Target, an ASCH domain-containing protein: MITASSSLSAFWEARRDESPELPEAVPEAWAFGATPEHADGLLDLVLRGVKDGTASSMWDYEATGDPLPRVGDLSVILDGLGEPCAVIETTDLRVVPFDQVGEEHARAEGEGDRTLAHWRAVQERYWREHSENPRGYEPDMPVLCERFRLLWPGAPAVG

Starting design, an 83-residue minibinder: MSKLEEFLNGLEPEEREAFFKSKDFLDEAIEKGDKELAEYILRSLIWAINAYTASKKEKQRRKYAKFIVFLLRTLQKIKAANQ

The site centered on the target's stretch from Glu28 to Asp40, which ran from a strand through a loop into a helix. Around it lay the target's Asp79–Gly82 loop and an acidic flank containing Asp66 and Glu132. Helix 3 of the binder placed Trp47 between the central stretch and that loop, while helix 4 and the loop preceding it brought lysines and an arginine toward the acidic residues. The structures and outcomes described here are all predictions, not experimental measurements.

## Variant 1: Glu58 and Lys59

With Glu58→Arg and Lys59→Pro, predicted affinity was compromised relative to the starting design. Both original residues, at the start of helix 4, had packed against the target's Thr64 and hydrogen-bonded through their backbones to its Asp66. In a shifted pose, Arg58 reached the target's Trp30 and Glu146, and Pro59 retained only its contact with the target's Tyr61. Proline lacks a backbone NH, which may have contributed, but the two effects were not separated.

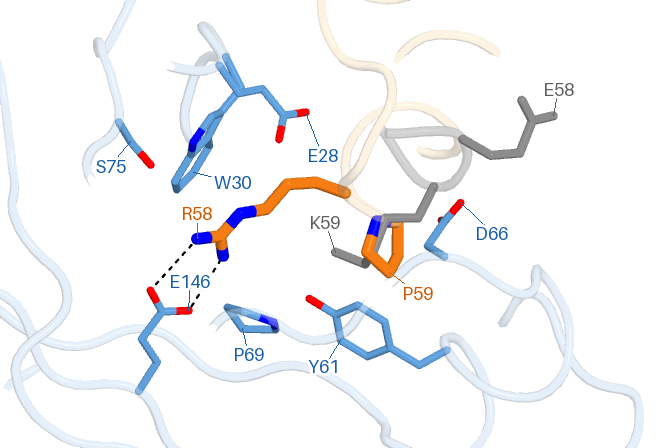
Glu58→Arg and Lys59→Pro near the target's Trp30, Tyr61, Asp66 and Glu146, with old side chains in gray, new ones in orange and target residues in blue. These views use one predicted model apiece and draw its polar contacts as dashes; the description keeps to bonds found in a majority of the models.

## Variant 2: Lys57 and Gln60

Together, Lys57→Asn and Gln60→Ile made for a worse binder in the prediction. Loop residue Lys57 had lain against the target's Glu28 and Asp66, and Gln60 of helix 4 against its Trp30. The binder adopted a different pose, in which neither replacement held a lasting contact. Losing a positive charge between two carboxylates was one plausible cause.

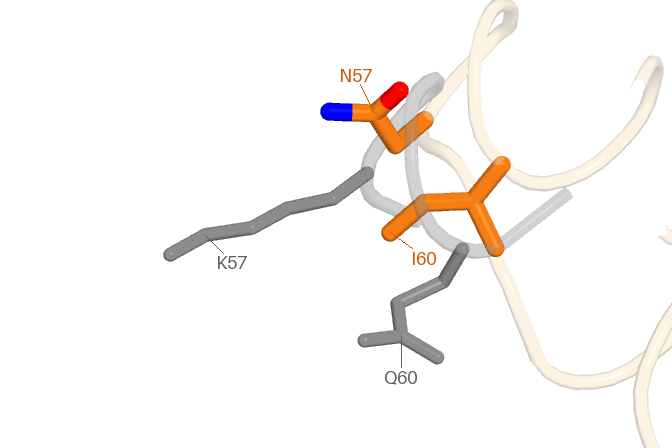
Lys57→Asn and Gln60→Ile, with the old binder superimposed on the new pose and no target residue near enough to draw.

## Variant 3: Tyr64 and Lys66

The variant carrying Tyr64→Phe and Lys66→Asn was predicted to engage the target far less strongly than the starting design. On helix 4, Tyr64 had hydrogen-bonded to the backbone of the target's Ala31, and Lys66 had formed a salt bridge with its Glu132. The substitutions removed both the hydroxyl and the charge, and no reliable pose emerged. Either loss could have been responsible.

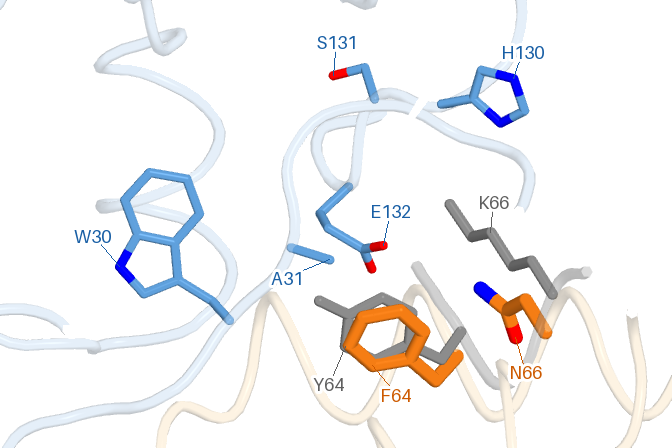
Tyr64→Phe and Lys66→Asn with the target's Trp30, Ala31, His130 and Glu132.

## Variant 4: Gln60 and Thr74

With Gln60→Tyr and Thr74→Val, both in helix 4, predicted affinity improved, and this became the best design so far. Gln60 had packed on the target's Trp30 alone, whereas Tyr60 also covered its Glu28. Position 74 stayed clear of the target. Elsewhere, the binder's Arg43 traded contact with the target's Leu81 for a salt bridge to its Asp40. A broad aromatic ring probably suited the surface around Trp30, although Val74 may also have helped.

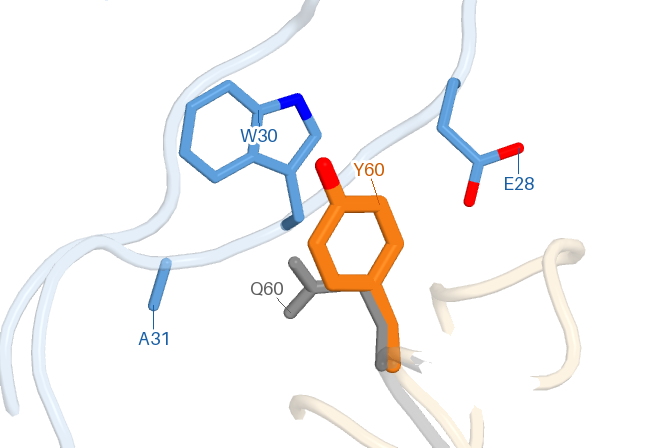
Gln60→Tyr beside the target's Glu28, Trp30 and Ala31.

## Variant 5: Ser55

Ser55→Met made for a far worse predicted binder than the best design so far. The serine, in the loop between helices 3 and 4, had hydrogen-bonded to the backbone of the target's Ala29. With methionine, the binder could not be placed with confidence. The longer, nonpolar side chain may have been too large for a position so near the target's strand.

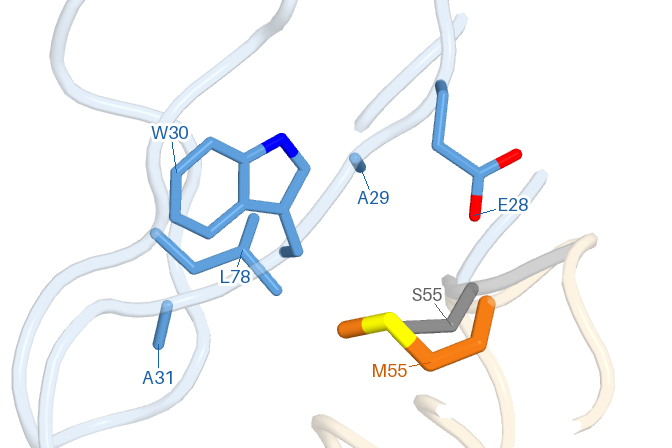
Ser55→Met with the target's Glu28, Ala29, Trp30 and Leu78.

## Variant 6: Glu58

The Glu58→Lys variant was expected to bind about as strongly as the best design so far, and was not retained. Like glutamate, lysine packed on the target's Thr64 and hydrogen-bonded through its backbone to the target's Asp66. Neither contact required a particular charge, which probably explained why the reversal mattered so little.

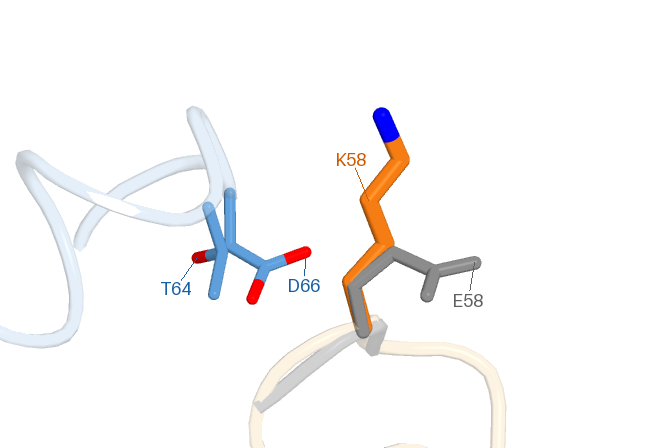
Glu58→Lys beside the target's Thr64 and Asp66.

## Variant 7: Val69

Val69→Arg improved predicted affinity and was carried forward. Neither residue at this helix 4 position made sustained contact with the target, but contacts changed earlier in the helix. The binder's Lys59 gained a hydrogen bond to the target's Tyr61 and packed on its Asp66, with which the binder's Arg62 now formed a salt bridge. The losses included the hydrogen bond from the binder's Ser55. The benefit was presumably indirect, since arginine favors helices more than valine does and adds positive charge opposite an acidic target.

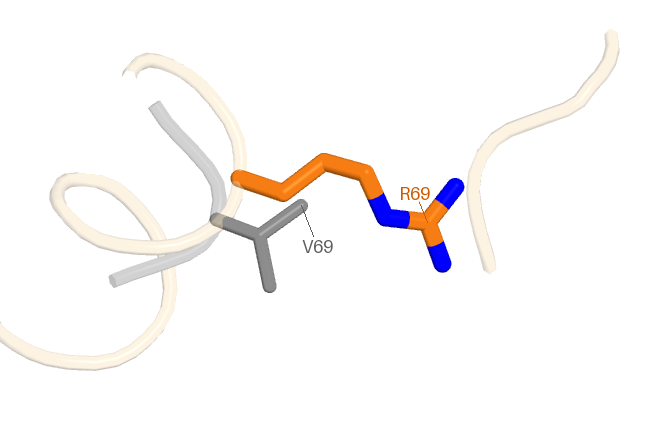
Val69→Arg, with no target residue within drawing range.

## Variant 8: Phe7

In the model, Phe7→Leu made for a worse binder than the best design so far. This helix 1 position lay away from the interface with either side chain, and the binder's Ser55 even recovered its hydrogen bond. The contacts did not explain the decline; the smaller leucine may have supported the binder's fold less well.

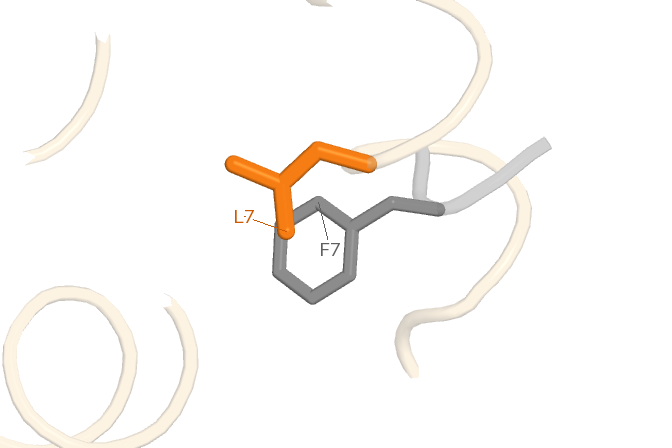
Phe7→Leu, with no target residue nearby to show.

## Variant 9: Ser44

The Ser44→Pro variant was predicted to engage the target far less strongly than the best design so far. Both residues packed against the target's Pro36, so the contact itself survived. Proline interrupts helical hydrogen bonding, however, and it probably strained helix 3 just one turn before Trp47.

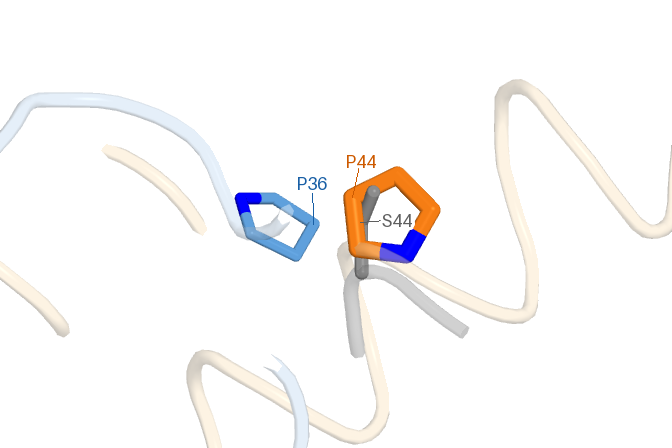
Ser44→Pro against the target's Pro36.

## Variant 10: Glu58

Glu58→Trp left predicted affinity essentially unaltered and was not kept. In the best design so far, Glu58 no longer made a persistent contact with the target, and tryptophan established none either. Together with the lysine result, this suggested that the position tolerated quite different side chains without profiting from them.

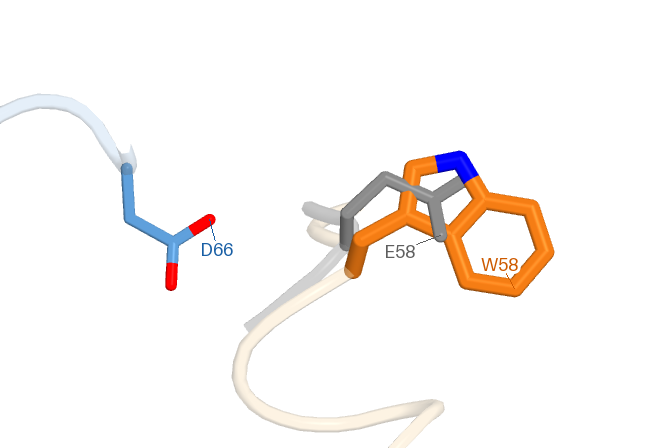
Glu58→Trp near the target's Asp66.

## Variant 11: Leu45

Against the target, Leu45→Ile made for a worse predicted binder than the best design so far. Leu45 of helix 3 had only grazed the target's Ile2, and isoleucine lost that contact. So marginal a loss explained little. Isoleucine branches at its β-carbon and may have fitted this part of the helix less well.

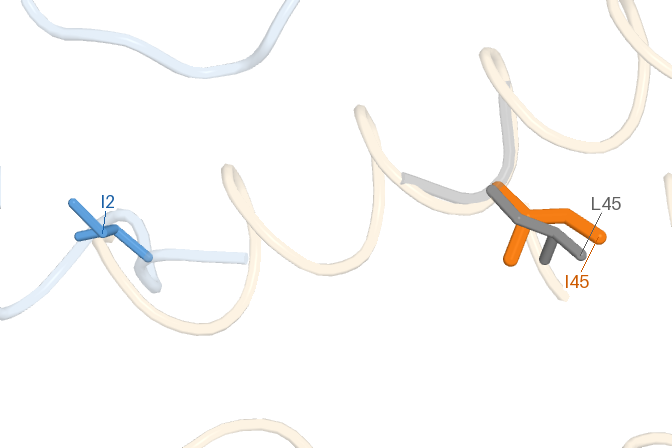
Leu45→Ile near the target's Ile2.

## Variant 12: Asn50 and Tyr64

With Asn50→Tyr and Tyr64→Ser, the binder was expected to engage the target far less strongly than the best design so far. Asn50 of helix 3 had hydrogen-bonded to the backbone of the target's Ser5 and Leu81 and packed on its Gly82, while Tyr64 had bonded to its Ala31. No dependable pose was found. Tyrosine may have crowded the target's loop, and serine was probably too short to reach Ala31. Both variants that replaced Tyr64 fared badly, but each carried a second substitution.

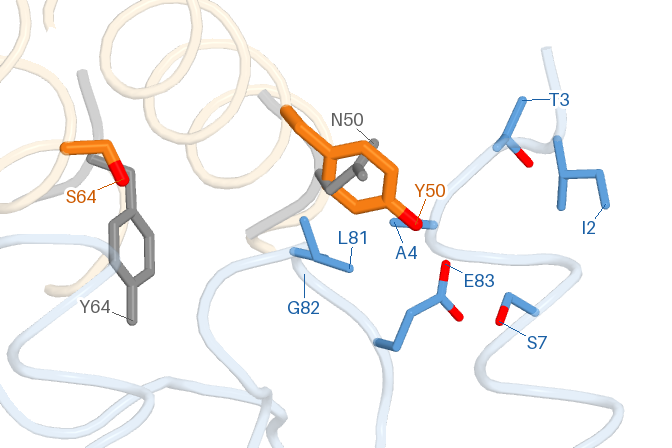
Asn50→Tyr and Tyr64→Ser, with the target's Ile2, Thr3, Leu81, Gly82 and Glu83 among the residues drawn.

## Variant 13: Leu42

Predicted affinity was about the same with Leu42→Ile, and leucine was kept. The substitution removed a contact between helix 3 and the target's Ile2, and the binder's Lys59 stopped packing on the target's Asp66. Neither contact appeared to contribute much.

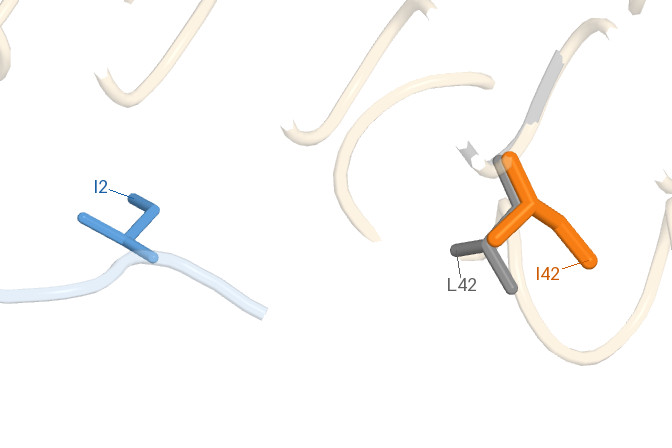
Leu42→Ile near the target's Ile2.

## Variant 14: Trp47

Trp47→Thr made for a far worse binder than the best design so far, as modeled. The tryptophan had packed among the target's Ala31, Ala34, Thr35, Pro36, Ala39, Gly80 and Leu81, and hydrogen-bonded to the backbone of its Asp79. Threonine reached only Pro36 and Gly80, bonding to the latter's backbone, and the pose shifted. This largely nonpolar pocket appeared to need the indole, which supplies both a wide surface and a hydrogen-bond donor.

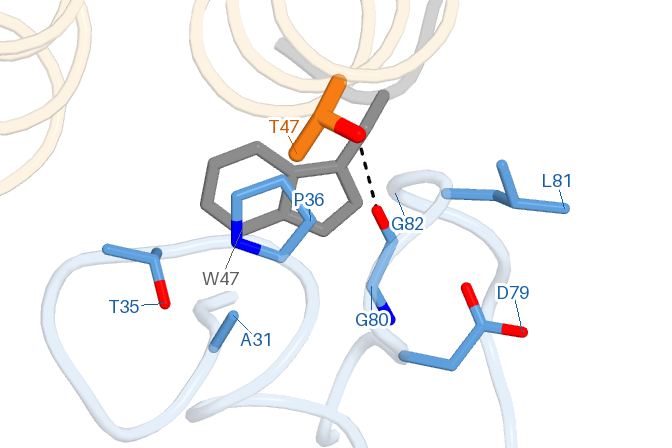
Trp47→Thr among the target's Ala31, Thr35, Pro36, Asp79, Gly80 and Leu81.

## Variant 15: Glu58 and Phe67

The variant combining Glu58→Asp and Phe67→Tyr was predicted to bind less strongly than the best design so far. Asp58 came into slight contact with the target's Asp66. Farther along helix 4, Phe67 had brushed the target's Ala34 and Pro36, and tyrosine added a light touch on its Thr35. Repulsion between the aspartates or a poorly placed hydroxyl could have been the cause, but these faint contacts settled nothing.

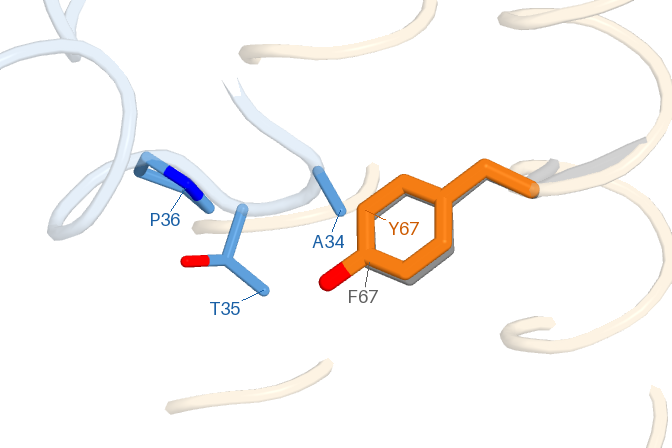
Phe67→Tyr near the target's Ala34, Thr35 and Pro36.

## Variant 16: Arg62

Arg62→Lys compromised predicted affinity relative to the best design so far. From helix 4, arginine had packed on the target's Thr64 and formed salt bridges with its Asp66 and Glu132. Lysine merely packed against Glu132. Because the charge was conserved, the difference probably lay in the reach and breadth of the guanidinium group.

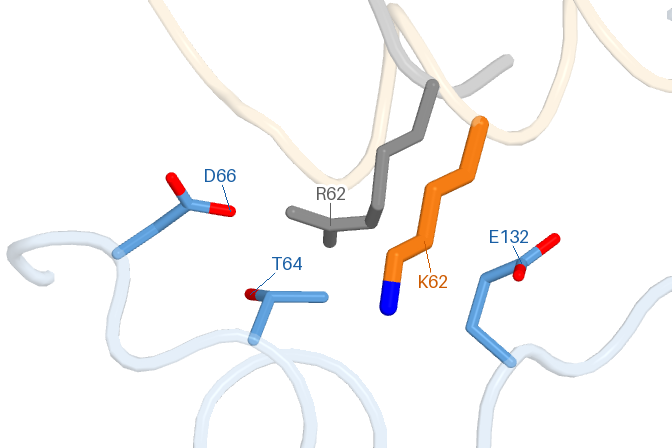
Arg62→Lys with the target's Thr64, Asp66 and Glu132.

## Variant 17: Ile68

Ile68→Leu made for a far better predicted binder and became the best design so far. Neither side chain at this helix 4 position held a contact with the target. Elsewhere, the binder's Arg43, Ser55 and Lys57 regained contacts with the target's Leu81, Ala29 and Asp66, respectively, while its Ser44 and Lys59 gave up others. These exchanges did not account for so large a gain. Leucine, which suits helices better than isoleucine, may have improved the packing that positioned helix 4.

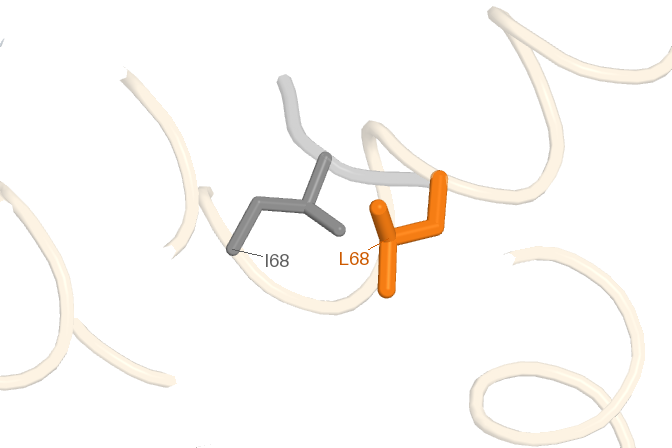
Ile68→Leu, with the old binder superimposed on the new pose and no target residue in drawing range.

## Variant 18: Ser2

The Ser2→Gln variant was computed to engage the target about as strongly as the best design so far, and was not adopted. Both polar side chains, at the binder's N-terminus, stayed out of the interface, consistent with the lack of effect.

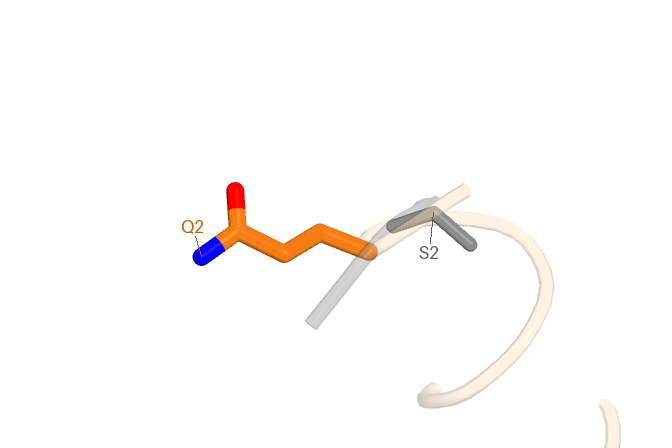
Ser2→Gln, with no target residue close enough to appear.

## The resulting design

The best design overall was variant 17, which combined Gln60→Tyr, Ile68→Leu, Val69→Arg and Thr74→Val. It was predicted to bind far better than the starting design, with a confidently modeled interface.

Its sequence: MSKLEEFLNGLEPEEREAFFKSKDFLDEAIEKGDKELAEYILRSLIWAINAYTASKKEKYRRKYAKFLRFLLRVLQKIKAANQ

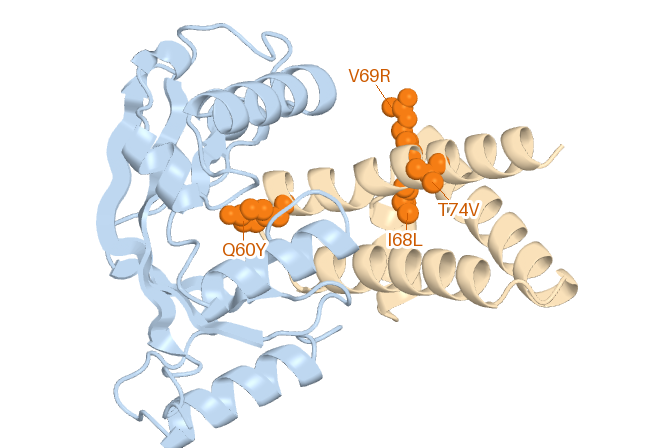
The final complex, with the target in pale blue, the binder in pale orange and the side chains changed from the start as orange spheres.

For this target, the predictions favored a large aromatic at binder position 47, where tryptophan filled the pocket between the target's Ala31–Ala39 stretch and its Asp79–Leu81 loop. They also favored a small polar residue at 55, next to the target's strand, and arginine over lysine at 62, facing its acidic flank. Paired substitutions gave less direct support to Tyr60 against the target's Trp30, to Asn50 and Tyr64 as partners for its backbone, and to lysines at 57, 59 and 66.

Behind the interface, the predictions preferred Leu68 and Arg69 to β-branched residues, along with the original Phe7 and Leu45. Positions 2, 42 and 58 tolerated the single substitutions tried. The changes most strongly disfavored were shrinking Trp47, placing a bulky residue at 55, putting proline into helix 3, and removing groups that bonded to the target's backbone in the pairs involving Tyr64.